The target is the transcriptional regulator MraZ from Planctomycetota: MLLTGKYFRSLDDKGRTPLPKPLRDALGHPDRGLLYLAPGSDGSLTAYPEDTFATFADQLAQRSPTQQDVRDFGRLFYAQVQPVEIDRQGRIRIPSDLVQLAQLTKEIVLLGVRDHLEIWNVSRWENYLAEKSLRFDQIAENAFKNPLKEVNRSPDEVDVRPTQPR

The starting binder is a nanobody: QVQLVESGGALVQPGGSLRLSCAASGFNFAFYGMRWYRQAPGKEREWVAGIYGLRGITKYEDSVKGRFTISRDDARNTVYLQMNSLKPEDTAVYYCAKRDSKSPDPNAYYWGQGTQVTVSS

Backbone model:
Amino acid sequence: MLLTGKYFRSLDDKGRTPLPKPLRDALGHPDRGLLYLAPGSDGSLTAYPEDTFATFADQLAQRSPTQQDVRDFGRLFYAQVQPVEIDRQGRIRIPSDLVQLAQLTKEIVLLGVRDHLEIWNVSRWENYLAEKSLRFDQIAENAFKNPLKEVNRSPDEVDVRPTQPR
Amino acid sequence: QVQLVESGGALVQPGGSLRLSCAASGFNFAFYGMRWYRQAPGKEREWVAGIYGLRGITKYEDSVKGRFTISRDDARNTVYLQMNSLKPEDTAVYYCAKRDSKSPDPNAYYWGQGTQVTVSS
Repeated sequence: MLLTGKYFRSLDDKGRTPLPKPLRDALGHPDRGLLYLAPGSDGSLTAYPEDTFATFADQLAQRSPTQQDVRDFGRLFYAQVQPVEIDRQGRIRIPSDLVQLAQLTKEIVLLGVRDHLEIWNVSRWENYLAEKSLRFDQIAENAFKNPLKEVNRSPDEVDVRPTQPR
Repeated sequence: QVQLVESGGALVQPGGSLRLSCAASGFNFAFYGMRWYRQAPGKEREWVAGIYGLRGITKYEDSVKGRFTISRDDARNTVYLQMNSLKPEDTAVYYCAKRDSKSPDPNAYYWGQGTQVTVSS
């Protein structure tokens, strides 16, 4: 699945918002799916589709259970995750504690971010864009750096030239 | 390789009960949602029930809600469909299904061979 786009939506008094049709189509029909909501970075919410979440949980469980960092991450992450259903009208209900945490108002922004959704207060999203747009080239360079320098013994294809000084 | 094998289909009288089983292999069963679909003669395959997520959240198609119960046993890699108060319109081939998480198509599933349920007097 591929989740993309920016969508302005309304949040009603019960914390419900319709998912845009392009996002619903990318999530699949007819079984409606399940989303996992968690606090995101930068004061947003993150919504993980069930398949993305299942794959992540499977990968986490394959790590050694004796690693303290893996155990600590698992406890902290799963304690914050709340499942939400997509109803027959294509809406989700955001729990009130998460509405308050993300400071969501009657107007929100939904983002497709490849394999998950983000949910933002409109004003906070606009402030994020204003700040980050000034530094976008640096952010893009940092995001595409090889994070380890490093270890990915890839074949001698057209990847970062393995014969270059490292 | 993902394999799903349904069993327990039978001929039953209206008002009767039946329990379907689906044995799963080839993936780490406990982490993935499982689903039941059915296909009546001359009709499209339709979703019946699903069991999702770490807490085993269950969802049902409206016509079976209150009569059917989906459950799973992660120790046996098995998903079940308990069907009560069966009606002639429940007559179908029942399939268990797993989403194909590697496919870019959000509607791609692995299917079993199906098990026939017939409800008639």

The site combines acidic target residues (Asp31 in a loop, and helical Glu50, Asp51 and Asp58) with a hydrophobic patch that includes Leu34, Tyr78 and Pro83. Numbering is sequential along each chain, not by an antibody scheme, and mutations are always in the binder. All structures and effects on binding are computed predictions, not measurements.

The first mutant changes Phe31 to Leu in CDR1, and the modelled interface is essentially unchanged. Phenylalanine lies against the target's Ala57, Asp58 and Ala61, whereas leucine reaches only Asp58, so the alanine contacts seem to add little. The starting design remains the parent sequence, the best so far and the basis of the next mutant.

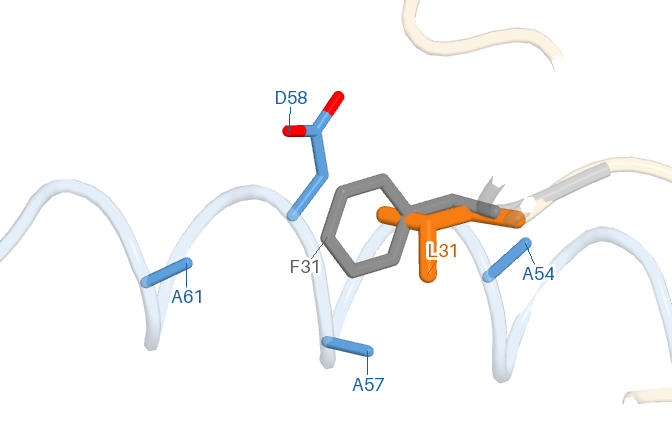
Phe31 to Leu is shown with the old side chain gray, the new one orange, and target Ala54, Ala57, Asp58 and Ala61 blue. The close-ups each come from a single predicted structure, whose polar contacts are dashed; the text counts only contacts that most of the models share.

With Gly33 to Arg in CDR1 and Lys59 to Thr in CDR2, the modelled interface deteriorates sharply. In the parent sequence, the binder's Gly33 backbone hydrogen-bonds to target Glu50, while Lys59 bonds to the backbone of the target's own Gly33. The mutant cannot be placed reliably, and either mutation could be responsible.

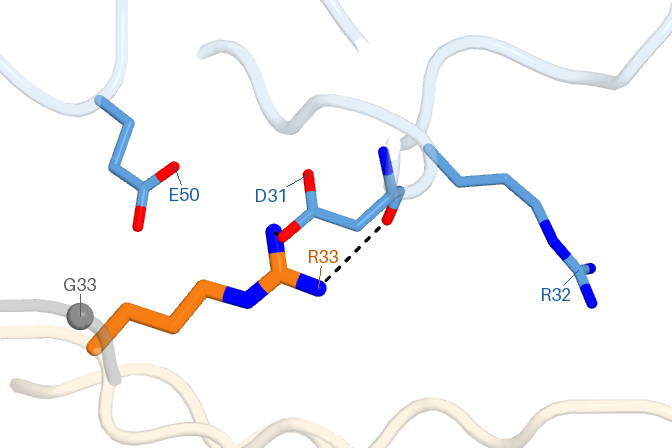
Gly33 to Arg is shown near target Asp31, Arg32 and Glu50.

Combining Gly53 to Ala and Leu54 to Met in CDR2 with Ser101 to Arg in CDR3 makes the modelled interface deteriorate greatly. Leu54 normally rests on target Tyr78, while Gly53 and Ser101 only graze the surface. No dependable arrangement emerges to explain the loss.

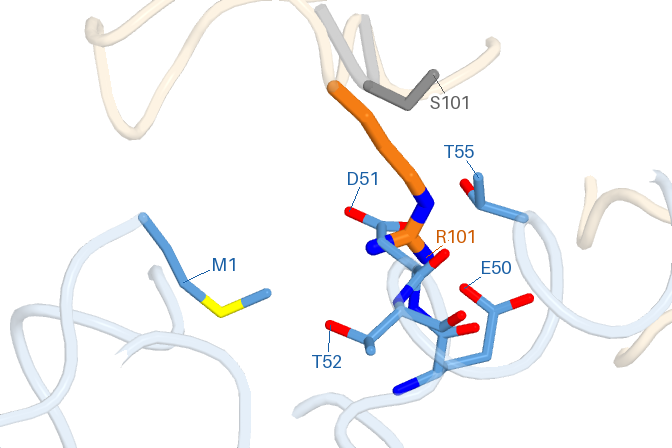
Ser101 to Arg is overlaid on the parent's pose, near target Glu50, Asp51 and Thr55.

The next mutant pairs Arg35 to Asn in CDR1 with Pro106 to Ala in CDR3, and the modelled interface deteriorates. Arg35 forms salt bridges with target Asp31 and Glu50, and Pro106 touches target Ala26 and Gly28. Losing the charge is a plausible cause, but the mutant's placement is uncertain and the proline may matter too.

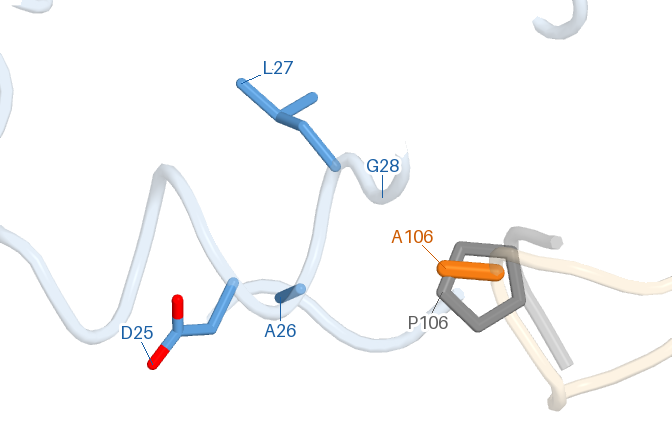
Pro106 to Ala is shown beside target Asp25 through Gly28.

Gly33 to Ser, on its own, makes the modelled interface deteriorate. No trustworthy pose shows what becomes of the backbone bond to target Glu50. Glycine probably allows a close approach, or a backbone shape, that even a small side chain disturbs.

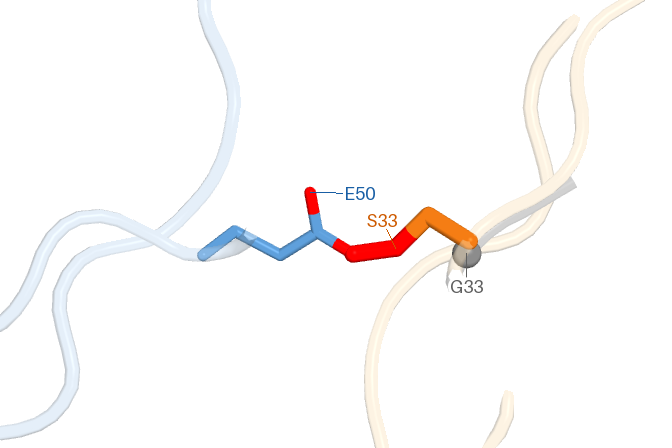
Gly33 to Ser is shown with target Glu50.

When Arg35 to His accompanies Arg99 to His in CDR3, the modelled interface deteriorates severely. Between them, the arginines form salt bridges with target Asp31, Glu50 and Asp51. Histidine is shorter and mostly neutral, which may be why the mutant finds no clear position on this acidic surface.

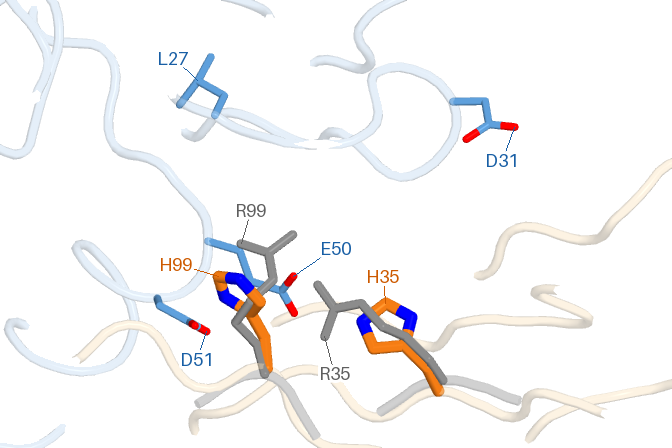
Arg99 to His and Arg35 to His are shown with target Asp31, Glu50 and Asp51.

Phe31 to Glu with Arg35 to Lys brings a large deterioration in the modelled interface, leaving no reliable pose. Glutamate would put a negative charge near target Asp58, and lysine may not span target Asp31 and Glu50 as arginine does. This mutant cannot separate the two effects.

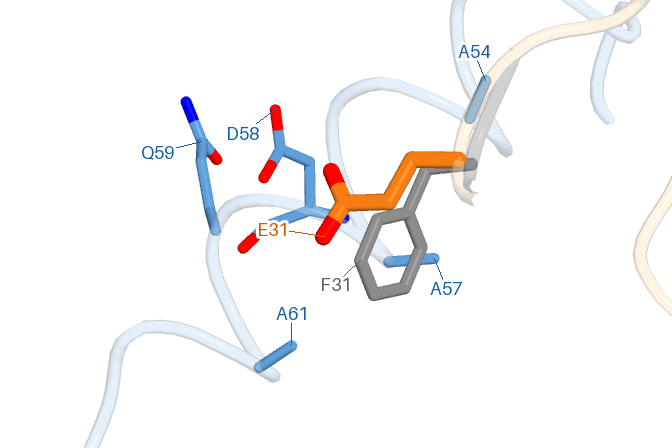
Phe31 to Glu is overlaid on the parent's pose, near target Ala57, Asp58 and Ala61.

With Ile57 to Val in CDR2, the modelled interface improves. Isoleucine touches target Leu34 and Pro83, while the smaller valine keeps only Leu34. The binder shifts: Asn28 settles against target Asp58 and Pro104 gains a backbone hydrogen bond with target Met1, although Asn107 loses its bond to target His29. The benefit may come from this repositioning. This mutant becomes the parent sequence.

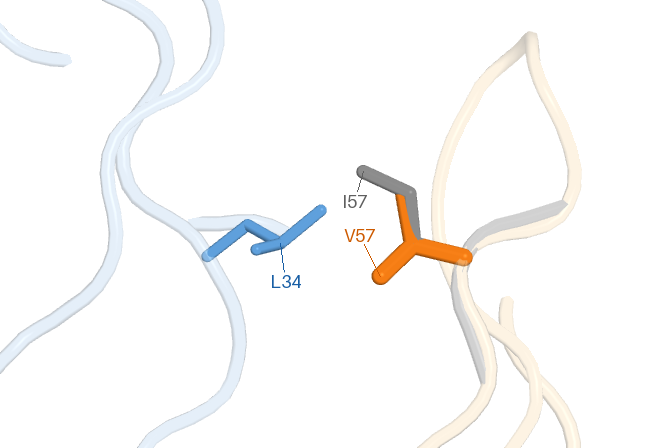
Ile57 to Val is shown by target Leu34, with the earlier binder laid onto the mutant's pose.

Changing Pro104 to Asp in CDR3 makes the modelled interface deteriorate. The backbone bond to target Met1 survives, so the local contact does not explain the result. Farther away, the backbones of binder Gly53 and Leu54 lose hydrogen bonds to target Glu50 and Tyr36, respectively.

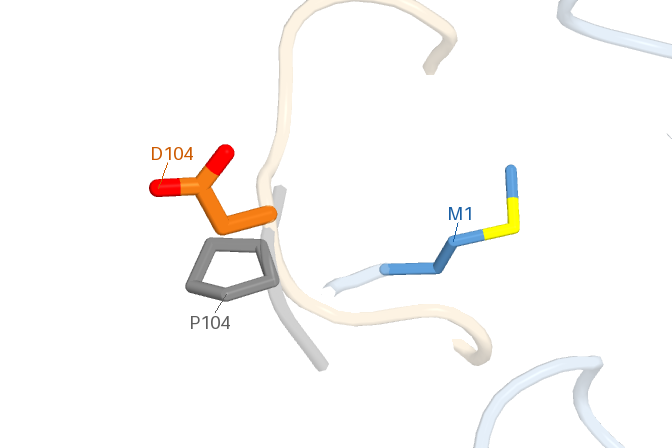
Pro104 to Asp is shown with target Met1.

Next come Tyr32 to Arg in CDR1 and Leu54 to Phe, and the modelled interface improves. Arginine replaces tyrosine's hydrogen bond to target Asp58 with a salt bridge. Phenylalanine keeps leucine's contacts with target Phe53 and Tyr78 and adds packing against Tyr36 and Val81, though the backbone bond to Tyr36 goes. As the binder shifts, its Arg55 meets target Pro83. Charge pairing and aromatic packing could each help, and both mutations enter the parent sequence.

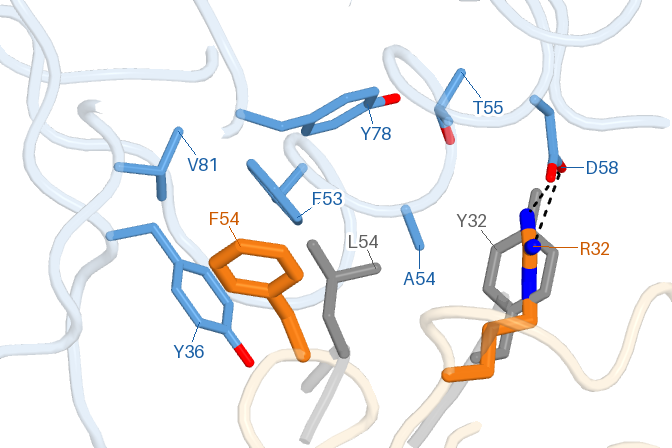
Tyr32 to Arg and Leu54 to Phe are shown with target Tyr36, Phe53, Asp58, Tyr78 and Val81.

A mutant carrying Arg32 to Asn, Gly33 to Lys and Arg99 to Asn sees the modelled interface deteriorate steeply. It removes the charges paired with target Asp58 and Asp51 and adds bulk where even serine is unfavorable. All three may contribute, but there is no credible pose to inspect.

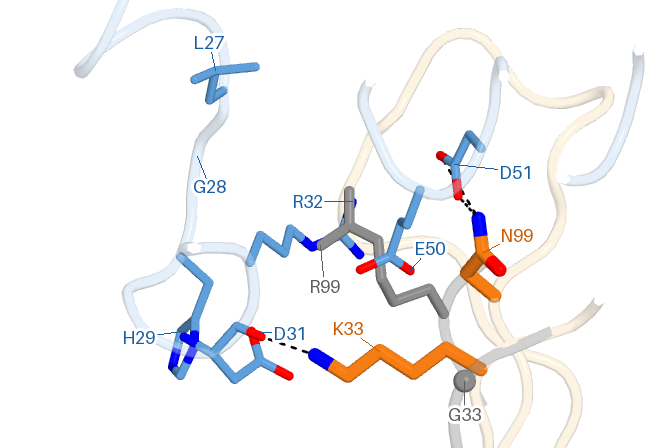
Arg99 to Asn and Gly33 to Lys are shown near target Asp31, Glu50 and Asp51.

With Phe54 to Val alone, the modelled interface deteriorates sharply. The ring nestles among target Tyr36, Phe53, Tyr78 and Val81, whereas valine merely brushes Tyr36. The binder moves, and its Arg55 and Val57 lose contact with target Pro83. With the loop otherwise unchanged, valine seems too short to reach the patch.

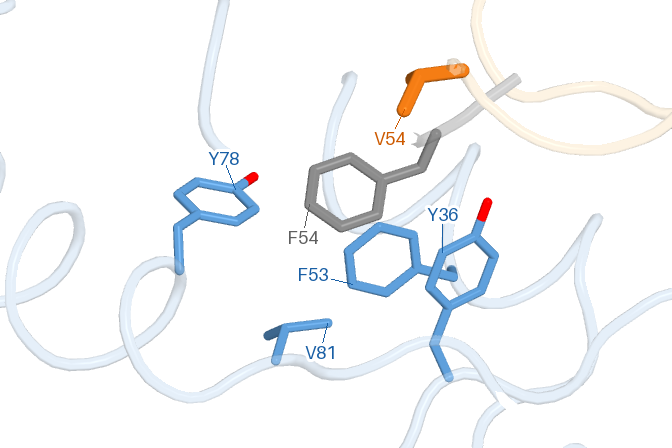
Phe54 to Val is shown among target Tyr36, Phe53, Tyr78 and Val81.

Together, Arg32 to Asn, Phe54 to Ile and Pro106 to Thr make the modelled interface deteriorate greatly. They remove the charge facing target Asp58, the ring in the hydrophobic patch and the proline against target Gly28. Without a dependable pose, their shares of the loss are unknown.

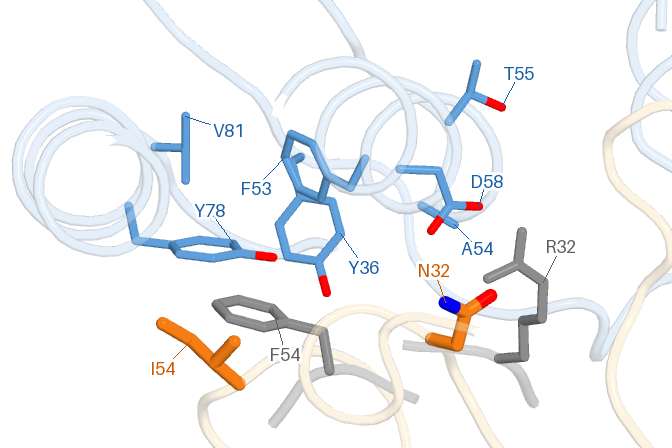
Phe54 to Ile and Arg32 to Asn are shown with target Tyr36, Phe53, Asp58 and Tyr78.

When Phe54 to Val is paired with Ser103 to Asp in CDR3, the modelled interface deteriorates severely. Serine has no stable partner, while aspartate gains a backbone hydrogen bond with target Met1. That apparently cannot compensate for valine, which again only skims target Tyr36 in a shifted pose.

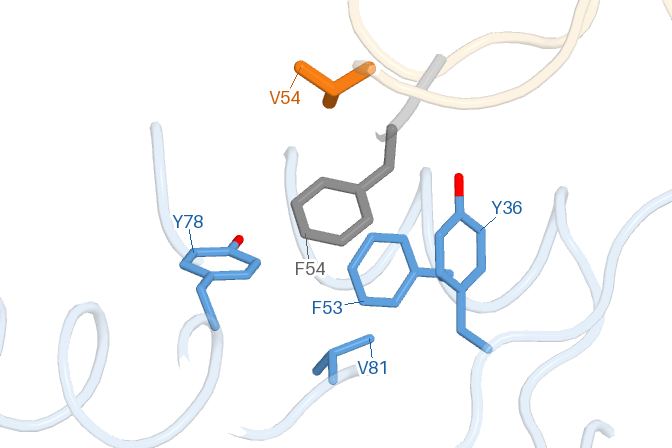
Phe54 to Val is drawn beside target Tyr36, Phe53, Tyr78 and Val81.

The mutations Phe31 to Leu, Phe54 to Arg and, in CDR3, Lys102 to His produce a large deterioration in the modelled interface. Leucine keeps target Ala54 but loses Ala57, and histidine gives up lysine's hydrogen bond to target Asp156. Arginine scarcely meets target Tyr36 and Tyr78, suggesting that a charge suits this patch poorly, though its effect is not isolated.

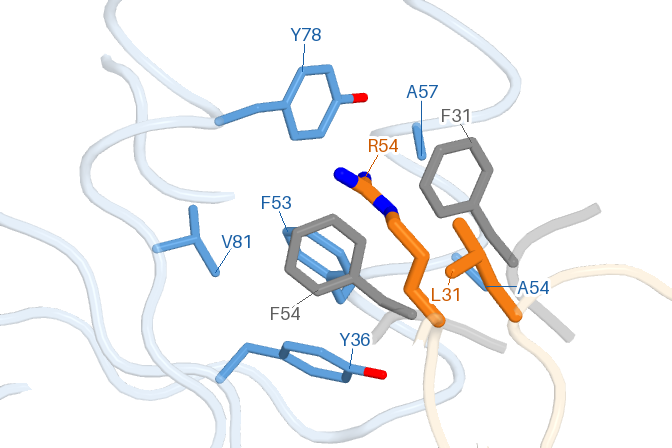
Phe31 to Leu and Phe54 to Arg are shown with target Tyr36, Ala54, Ala57 and Tyr78.

With Phe54 to Val and Asn107 to Asp in CDR3, the modelled interface deteriorates steeply, and the binder's placement becomes uncertain. Asn107 only lightly touches the target from Gly28 to Pro30. Losing the ring could account for the result, so the aspartate's effect is unclear.

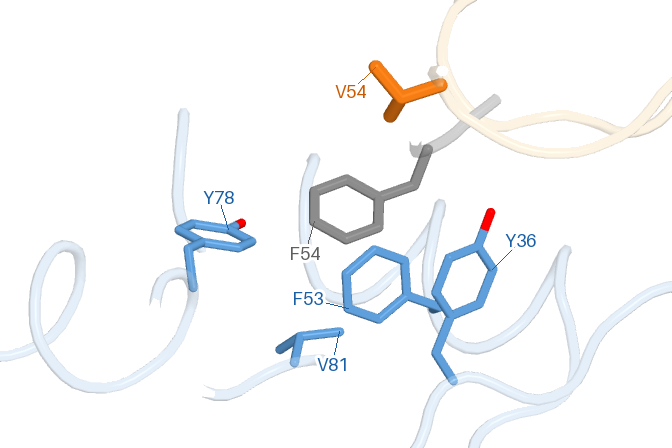
Phe54 to Val appears with target Tyr36, Phe53, Tyr78 and Val81.

With Gly53 to Pro, Phe54 to Val and Pro104 to Ser, the modelled interface improves. Where glycine only grazes target Tyr36, the proline backbone hydrogen-bonds to it, and valine now sits against target Tyr36, Phe53 and Pro83. Binder position 104 has no lasting contact before or after. Proline restricts the backbone and may shape CDR2 so that a short side chain reaches the patch, although no mutant tests it alone. All three mutations pass into the parent sequence.

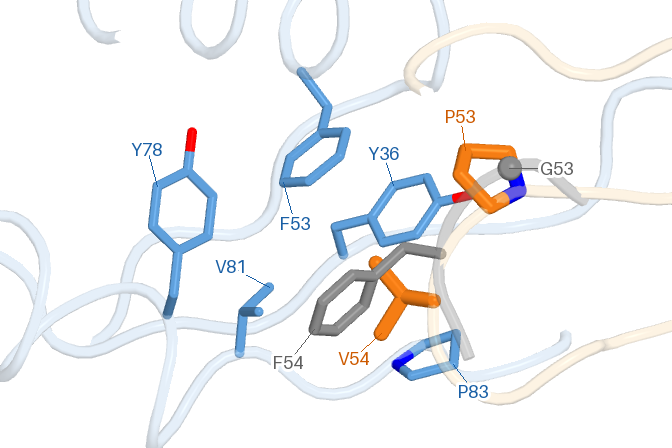
Phe54 to Val and Gly53 to Pro are shown with target Tyr36, Phe53 and Pro83.

Arg35 to Lys, by itself, makes the modelled interface deteriorate sharply. Lysine keeps the salt bridge to target Glu50 but loses arginine's bridge and packing with target Asp31, and the binder shifts. Positive charge alone seems insufficient: arginine's broad guanidinium group can engage both carboxylates at once.

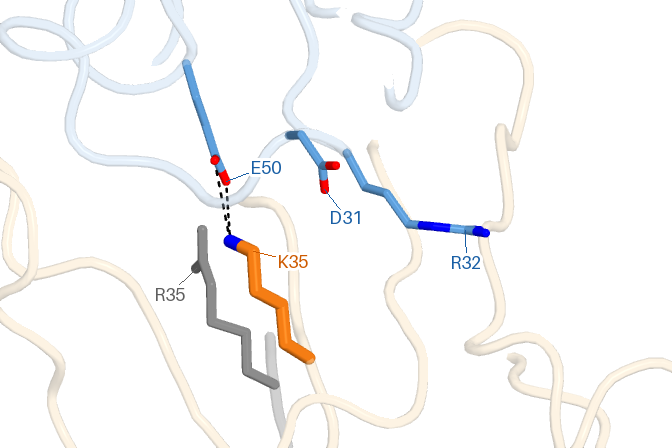
Arg35 to Lys is shown with target Asp31, Arg32 and Glu50.

The best design overall carries Tyr32 to Arg, Gly53 to Pro, Leu54 to Val, Ile57 to Val and Pro104 to Ser. Its modelled interface is greatly improved over the start and is predicted with moderate confidence.

Its sequence is: QVQLVESGGALVQPGGSLRLSCAASGFNFAFRGMRWYRQAPGKEREWVAGIYPVRGVTKYEDSVKGRFTISRDDARNTVYLQMNSLKPEDTAVYYCAKRDSKSSDPNAYYWGQGTQVTVSS

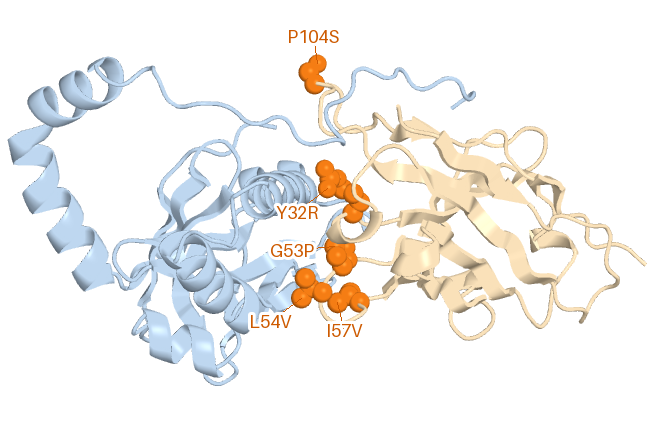
The final complex shows the target in pale blue, the binder in pale orange, and side chains that differ from the start as orange spheres.

Against this target, the predictions favor a binder that meets the acidic residues with arginines. The clearest case is Arg35, which bridges target Asp31 and Glu50. Binder Arg32 pairs with target Asp58 and Arg99 with target Asp51, though both are tested only alongside other mutations. Binder position 33 fares best as glycine, with its backbone bonded to target Glu50, while position 31 accepts phenylalanine or, in the starting design, leucine.

The predictions also favor hydrophobic packing from CDR2 onto target Tyr36, Phe53 and Pro83, with valine at binder position 57. The preferred size at position 54 depends on context: phenylalanine serves beside Gly53, and valine only in the design that also has Pro53 and Ser104. They argue against replacing Arg35, even with lysine, adding a side chain at position 33, or giving position 54 a charged residue or a short one that the loop cannot bring to the patch.